Student: The target is a septal ring lytic transglycosylase of the RlpA family from Paracraurococcus, possibly just one domain, and the binder is a 93-residue minibinder.

Target: MRRYLGVLLVGLAALATGPAEAYQQGIASWYGSRLEGRRMANGERFYRRAPYCAHRSLPLGTRIQVRNLDTRKAATCLVTDRGPYRIGRIVDVSEAVARRIGLRSVGIAPARIIVVARR

Starting binder: MKVKVKKFSKKEFKKLIKKARKELEKLKKKFGDKYDQVYRIMKIVLDEMEKSKMPIPIVLSDFVDVLKFLLRRPNLPEDYIEFFEEMMRLVVV

In silico complex, binder last:
């Protein structure tokens, strides 16, 4: 029997082959500092200074641009984790990303997500 | 958030969502794309409330948090403010 090495990867690639850029709008927040070092859904440990984000359904490894609609600032993060699960929240970002987009001090803000093309 | 929410039956919860959707669409019709950010947040929230499998009090608590967030937005027209405040009165003890 041949290996089915590509079946799961093909399935993941199929999910990743949606529109090169997709809009999602909602509320962004950022990870609290007490999550430092905890294991993320991708199996790696969370570091608040790394450009990480959580999303409910985008494939792990997806790069997204998060734009804070109040500041108009944007930054890219890697989807490494699942959540947030609070109603209306579409993304949690690391502290580093929150600082770059002006989210750190206010804690939550209206935001837009664009999926960055992976190639 | 520690705000106390009213007890809702399943039927009352569905009616709240239906009422909120109806009012939201009236506001969208009136203002077009001018307040589209607020419209889109509220649309997503109502969709998520309807499909949520969490206990109703938890969902309503999250809803109140969103309403408070929206009420803090600058430059809302009075109609949107009145809508969010009415939703608060229906939900908060």
């Amino acid at each position: 029997m041949r290996r089915y090495l590509g079946v799961l990867l093909v399935g993941l690639a199929a999910l990743a082959t949606g529109p090169a850029e997709a809009y999602q709008q909602g509320i962004a927040s950022w990870y609290g500092s007490r999550l430092e070092g905890r294991r993320m859904a991708n199996g790696e440990r969370f570091y608040r200074r790394a450009p990480y984000c959580a999303h409910r359904s985008l494939p792990l490894g997806t790069r997204i641009q998060v734009r804070n609609l109040d500041t108009r600032k944007a930054a890219t993060c890697l989807v490494t984790d699942r959540g947030p699960y609070r109603i209306g929240r579409i993304v949690d970002v690391s502290e580093a990303v929150a600082r770059r987009i002006g989210l750190r001090s206010v804690g939550i803000a209206p935001a837009r997500i664009i999926v960055v093309a992976r190639r | 958030m520690k705000v106390k929410v009213k007890k809702f039956s399943k039927k009352e919860f569905k009616k709240l969502i239906k009422k909120a959707r109806k009012e939201l669409e009236k506001l969208k019709k009136k203002f077009g794309d001018k307040y589209d950010q607020v419209y889109r947040i509220m649309k997503i929230v109502l969709d998520e409330m309807e499909k949520s499998k969490m206990p109703i009090p938890i969902v309503l608590s999250d809803f109140v948090d969103v309403l408070k967030f929206l009420l803090r937005r600058p430059n809302l027209p009075e109609d949107y403010i009145e809508f969010f405040e009415e939703m608060m009165r229906l939900v908060v003890v």

How does the binder sit?

Tutor: Its second and third helices lie across target strands carrying Ile27 and Pro110 and a loop carrying Arg86 and Ile87, with salt bridges to target Arg56, Asp70 and Arg86. All structures and outcomes here are predicted rather than measured, so real binding may differ.

Student: The first round changes binder Glu48 to Pro and Met49 to Phe. Both touch target Ile87, and Glu48 also pairs with target Arg56 and hydrogen-bonds to the Gly88 backbone. What happens?

Tutor: The pair is computed to be strongly unfavorable, leaving no reliable placement for the binder. Proline may disrupt the second helix, though the bulkier Phe could contribute.

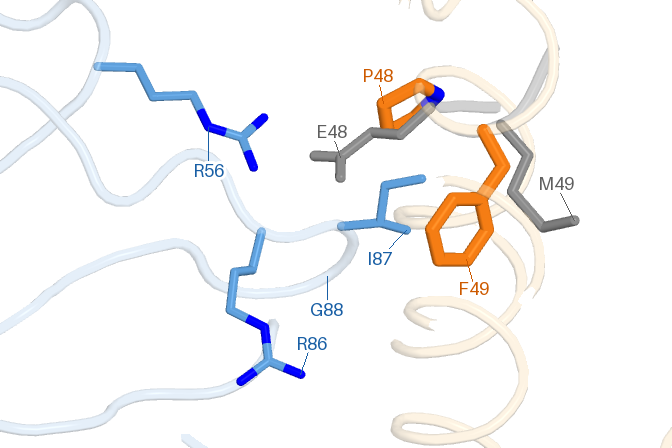
Glu48 to Pro and Met49 to Phe, overlaid on the earlier pose near target Arg56, Ile87 and Gly88, with old side chains gray, new ones orange and target residues blue. These views use one predicted model apiece and draw its polar contacts as dashes; the description keeps to bonds found in a majority of the models.

Student: What about Glu48 to Gln, Phe69 to Lys and Arg73 to Gln? Phe69 lies against target Ile27 and Ile108 through Pro110, while Arg73 pairs with target Asp70 and touches Pro110.

Tutor: These are computed to be very unfavorable, and the binding mode becomes uncertain. They remove salt bridges and put a charge against a nonpolar patch, either of which might hurt.

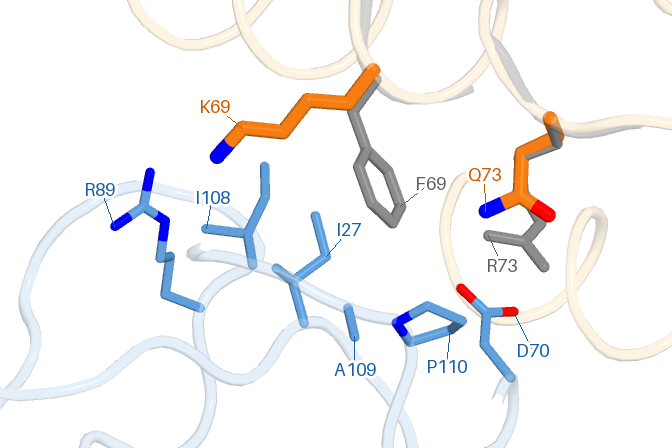
Phe69 to Lys and Arg73 to Gln, overlaid on the earlier pose near target Ile27, Asp70, Ile108 and Pro110.

Student: Binder Gln37 rests on target Leu69 and Pro110. How does Gln37 to Phe fare, with Phe69 to Val and Arg73 to Phe?

Tutor: It is computed to be highly unfavorable. The binder shifts, with Phe37 meeting target Asp70 and Pro110, and Phe73 meeting target Val106. Val69 reaches only target Ile108, so it may be too small to replace the ring.

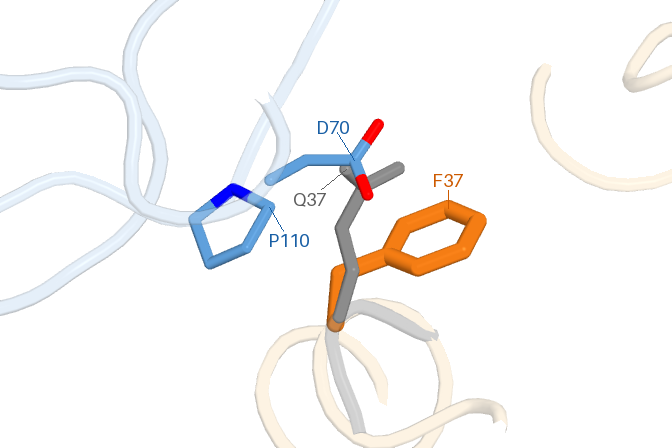
Gln37 to Phe beside target Asp70 and Pro110, with the old binder overlaid on the new pose.

Student: And Arg40 to His with Ile41 to Ser? Arg40 touches target Gln25, and Ile41 covers target Gly26 and Ile27.

Tutor: That too is computed to be strongly unfavorable, with no dependable pose. A small, polar serine probably covers the strand poorly, although its effect cannot be separated from the histidine's.

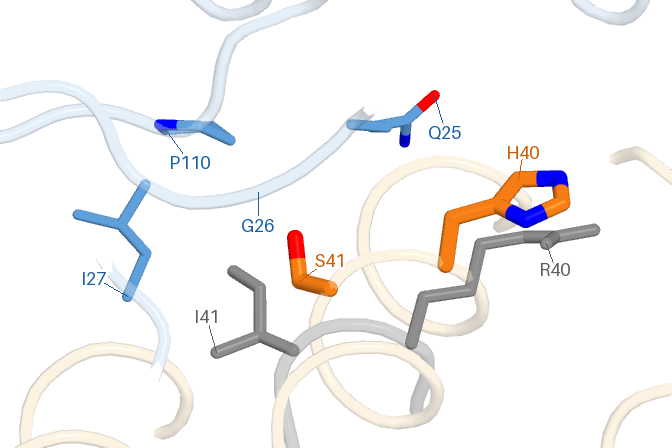
Arg40 to His and Ile41 to Ser near target Gln25, Gly26 and Ile27.

Student: Suppose that strand contact changes from Ile41 to Met, and the contact with target Ile87 from Met49 to Phe?

Tutor: The combination is computed to be very unfavorable, and the docking is again uncertain. Both replacements are hydrophobic, so shape may matter at one or both sites.

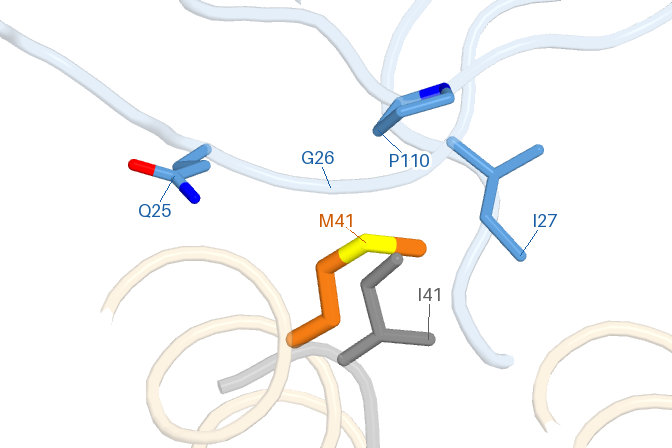
Ile41 to Met near target Gly26, Ile27 and Pro110.

Student: What about Arg40 to Met, at target Gln25, with Glu48 to Ala, at target Arg56, Ile87 and Gly88?

Tutor: This round is computed to be unfavorable. Met40 only grazes target Gln25, and Ala48 keeps target Ile87 but loses the polar bonds. Binder Ile41 also leaves target Gly26, and Met49 leaves Ile87, suggesting a generally looser fit.

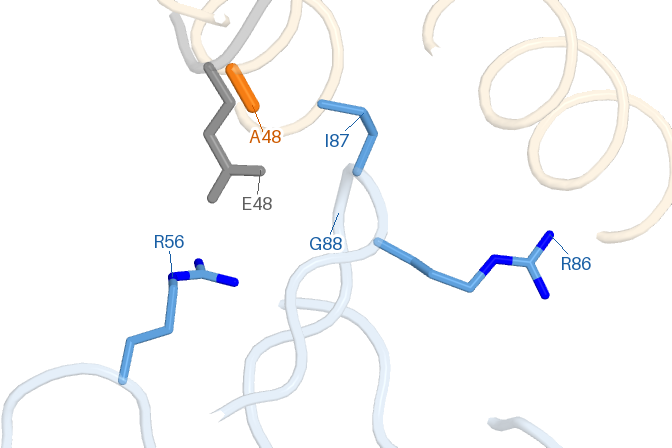
Glu48 to Ala near target Arg56, Ile87 and Gly88.

Student: Next come Ile44 to Ser, Val66 to Glu and Arg73 to Phe. The old residues respectively brush target Gln25, rest on Ile27 and pair with Asp70.

Tutor: Together they are computed to be highly unfavorable, and no convincing pose emerges. Burying a glutamate against target Ile27 is one plausible cost.

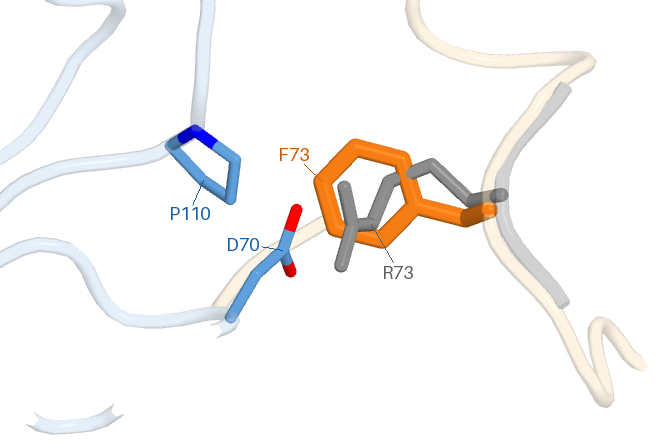
Arg73 to Phe, overlaid on the earlier pose near target Asp70 and Pro110.

Student: How about Glu48 to Asp and Met49 to Asn, both at target Ile87?

Tutor: They are computed to be strongly unfavorable, with the binder's position unresolved. Short polar side chains probably suit that isoleucine poorly, and both are weak helix formers. The starting design remains the best design so far.

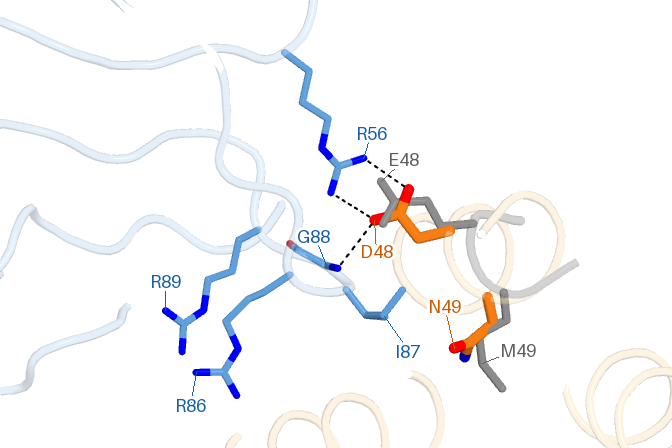
Glu48 to Asp and Met49 to Asn near target Arg56, Ile87 and Gly88.

Student: What of Gln37 to Ala, Glu48 to Ala and Arg73 to Trp? These change the residues at target Leu69 and Pro110, at Arg56 and Ile87, and at Asp70.

Tutor: The set is computed to be favorable, and all three mutations carry forward. The binder shifts: Ala37 meets target Asp70 and Pro110, Ala48 keeps Ile87, and Trp73 lies against Asp70 and Val106. Binder Arg40 moves from target Gln25 to Pro110, and Ile41 trades target Gly26 for Ile108 and Ala109. Smaller helix side chains and a broad ring may allow packing that outweighs the lost salt bridges. Ala48 also appears in an unfavorable round, so context matters.

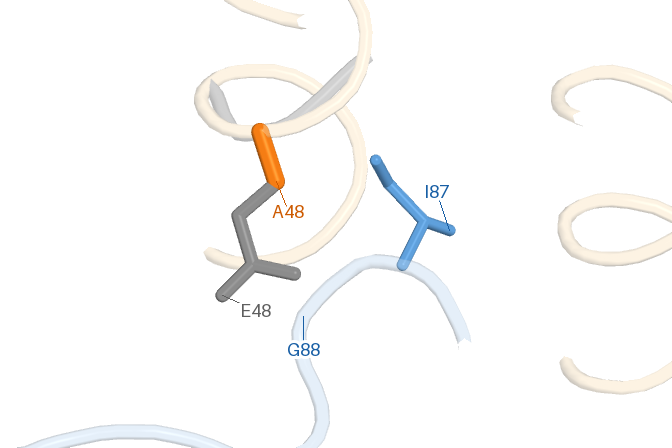
Glu48 to Ala beside target Ile87 and Gly88, with the old binder overlaid on the new pose.

Student: In that design, Ile44 covers target Gly26, Ile27 and Gly88. What follows from Ile44 to Tyr, with Ala48 to Glu at target Ile87 and Trp73 to Lys at target Asp70 and Val106?

Tutor: Against the best design so far, this is computed to be unfavorable. Tyr44 hydrogen-bonds to target Gln24, and salt bridges to target Arg56 and Asp70 return. However, the pose shifts and binder Ala37 and Arg40 leave target Pro110. The polar bonds apparently do not repay the lost packing.

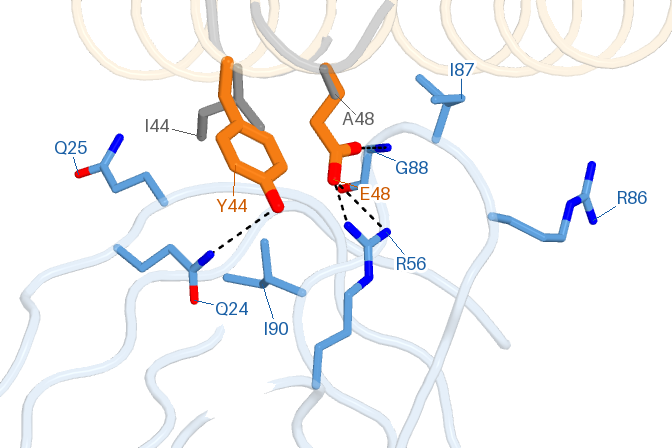
Ile44 to Tyr and Ala48 to Glu near target Gln24, Arg56, Ile87 and Ile90, with the old binder overlaid on the new pose.

Student: Binder Asp62 touches target Arg86 and Ile87 and bonds to the latter's backbone, while Phe63 just brushes Ile87. What about Asp62 to Glu and Phe63 to Trp?

Tutor: Those mutations are computed to be unfavorable. Glu62 keeps its contacts and adds a salt bridge to target Arg86, while Trp63 has no consistent target partner. The contacts do not readily explain the result.

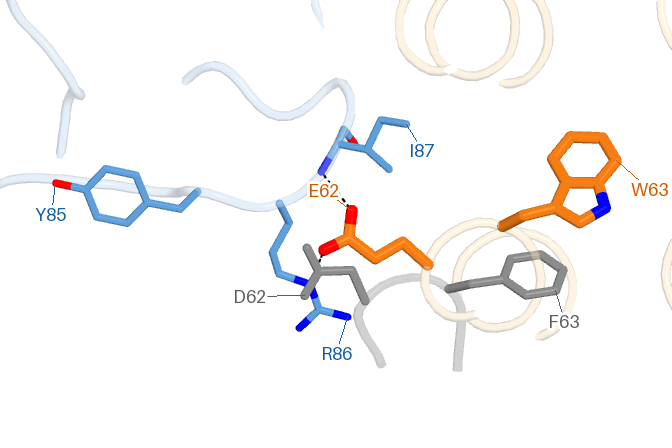
Asp62 to Glu and Phe63 to Trp near target Tyr85, Arg86 and Ile87.

Student: And Ala37 to Ile, Ala48 to Phe and Asp62 to Trp? Ala37 sits at target Asp70 and Pro110, and the others at the loop bearing target Ile87.

Tutor: The outcome is computed to be very unfavorable. The binder adopts a different pose, where none of these residues stays in contact with the target. The added bulk probably cannot fit the previous arrangement.

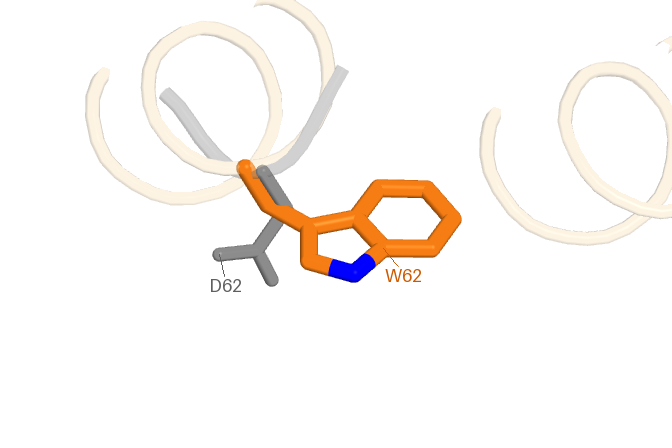
Asp62 to Trp, with the old binder overlaid on the new pose and no target residue near enough to draw.

Student: What about Arg40 to Tyr, Ile41 to Glu and Phe69 to Thr? Arg40 touches target Pro110, Ile41 covers target Ile27 and Ile108 through Pro110, and Phe69 now meets target Gly107 and Ile108.

Tutor: That trio is computed to be strongly unfavorable, without a trustworthy pose. Glu41 would put a charge into a hydrophobic patch, and Thr69 may cover too little surface.

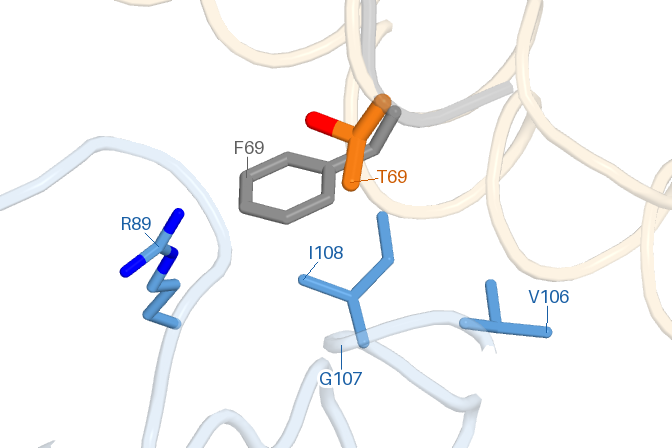
Phe69 to Thr, overlaid on the earlier pose near target Arg89, Gly107 and Ile108.

Student: Binder Val45 lightly touches target Ile27 and Ile87. How does Val45 to Thr do with Phe69 to His, at target Gly107 and Ile108?

Tutor: This pair is computed to be favorable and joins the best design so far. Both residues keep their contacts. Binder Asp65 gains a salt bridge to target Arg89, though Ile41 loses target Ile27. Histidine may preserve flat ring packing while better suiting the nearby charges, but Thr45 could share the credit.

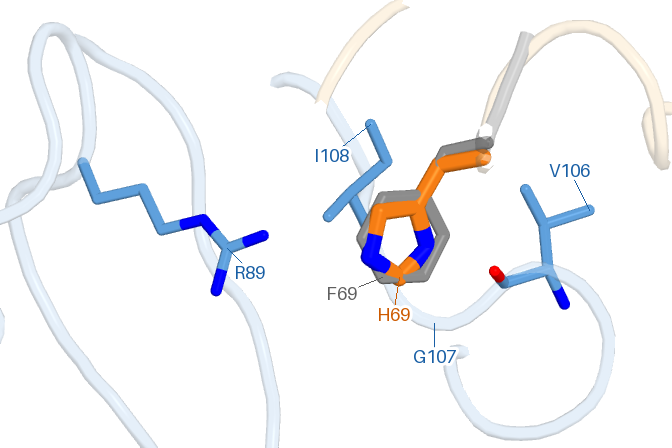
Phe69 to His near target Arg89, Gly107 and Ile108.

Student: What about Ala37 to Ser, at target Asp70 and Pro110, with Arg72 to Lys? Binder Arg72 hydrogen-bonds to the backbone of target Val106.

Tutor: The change is computed to be roughly neutral and is not kept. Ser37 adds a hydrogen bond to target Asp70, while Lys72 merely grazes target Val106. The gain and loss may cancel.

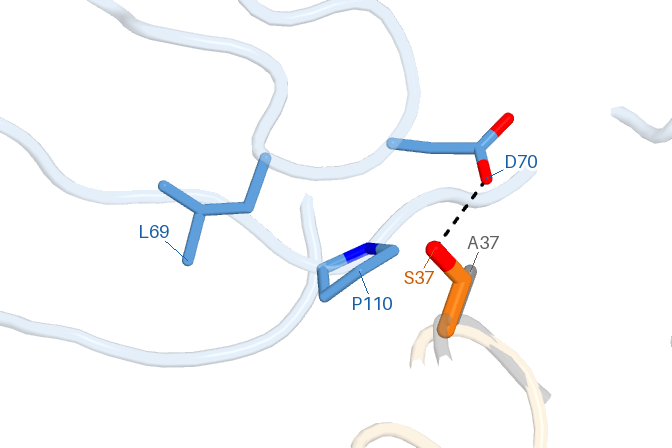
Ala37 to Ser near target Leu69, Asp70 and Pro110.

Student: And Arg40 to Lys with Arg72 to Pro? Arg40 rests on target Pro110 near the like-charged Arg112, and Arg72 has that bond to target Val106.

Tutor: Here the result is computed to be unfavorable. Lys40 still touches target Pro110, but Pro72 makes no lasting contact. Proline cannot supply the hydrogen bond and may distort the helix, making it the likelier cause.

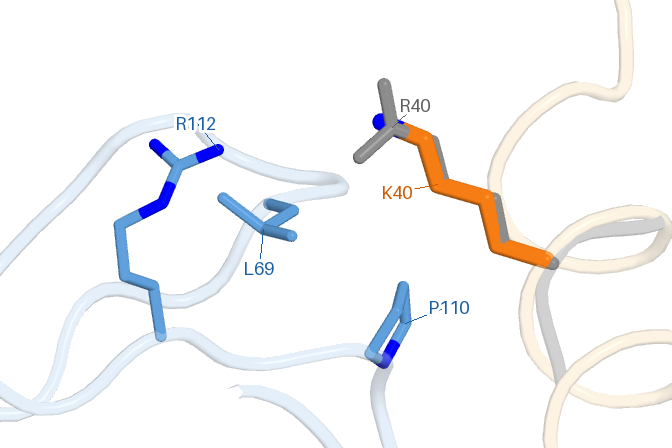
Arg40 to Lys near target Leu69, Pro110 and Arg112.

Student: How about Ile44 to Leu, Met49 to Ser and His69 to Gln? The old residues respectively cover target Gly26, Ile27 and Gly88; Ile87; and Gly107 and Ile108.

Tutor: These are computed to be unfavorable. Leu44 loses target Gly88, Ser49 scarcely reaches Ile87, and Gln69 leaves Gly107. Gln69 hydrogen-bonds to target Arg89, but binder Asp65 loses its salt bridge there. Thinner packing probably contributes.

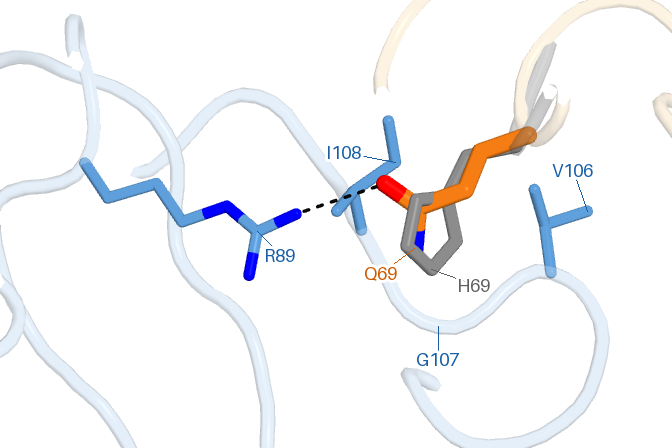
His69 to Gln near target Arg89, Gly107 and Ile108.

Student: Which design is best overall?

Tutor: The one carrying Gln37 to Ala, Val45 to Thr, Glu48 to Ala, Phe69 to His and Arg73 to Trp. It is computed to be far more favorable than the start, with a confidently predicted interface.

Its sequence: MKVKVKKFSKKEFKKLIKKARKELEKLKKKFGDKYDAVYRIMKITLDAMEKSKMPIPIVLSDFVDVLKHLLRWPNLPEDYIEFFEEMMRLVVV

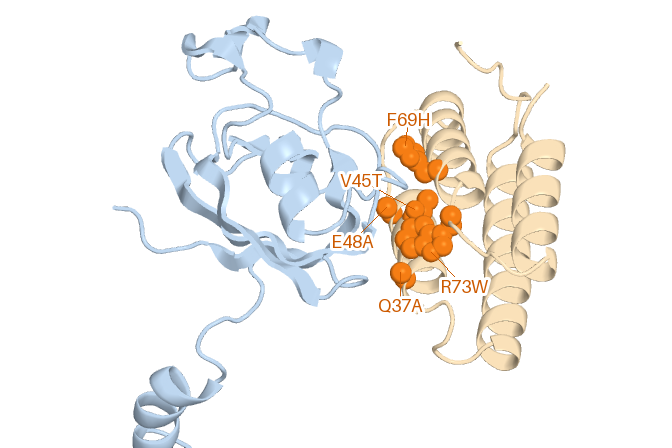
The final complex, with the target pale blue, the binder pale orange and side chains that differ from the start as orange spheres.

Student: So what does this target want from a binder?

Tutor: Every round combines mutations, so individual preferences are inferences. The predictions favor hydrophobic cover: binder Ile41 on target Ile108 through Pro110, Ile44 on target Gly26, Ile27 and Gly88, and Met49 on target Ile87. They favor small residues at binder positions 37 and 48, histidine's ring at 69 against target Gly107 and Ile108, and tryptophan at 73 against target Asp70 and Val106.

Around that packing, they favor binder Asp62 facing target Arg86, Asp65 facing target Arg86 and Arg89, and Arg72 bonding to the target Val106 backbone. They disfavor prolines in these helices, bulk at binder 37 and 48, polar replacements at 41, 49 and 66, and extra salt bridges that come at the expense of packing.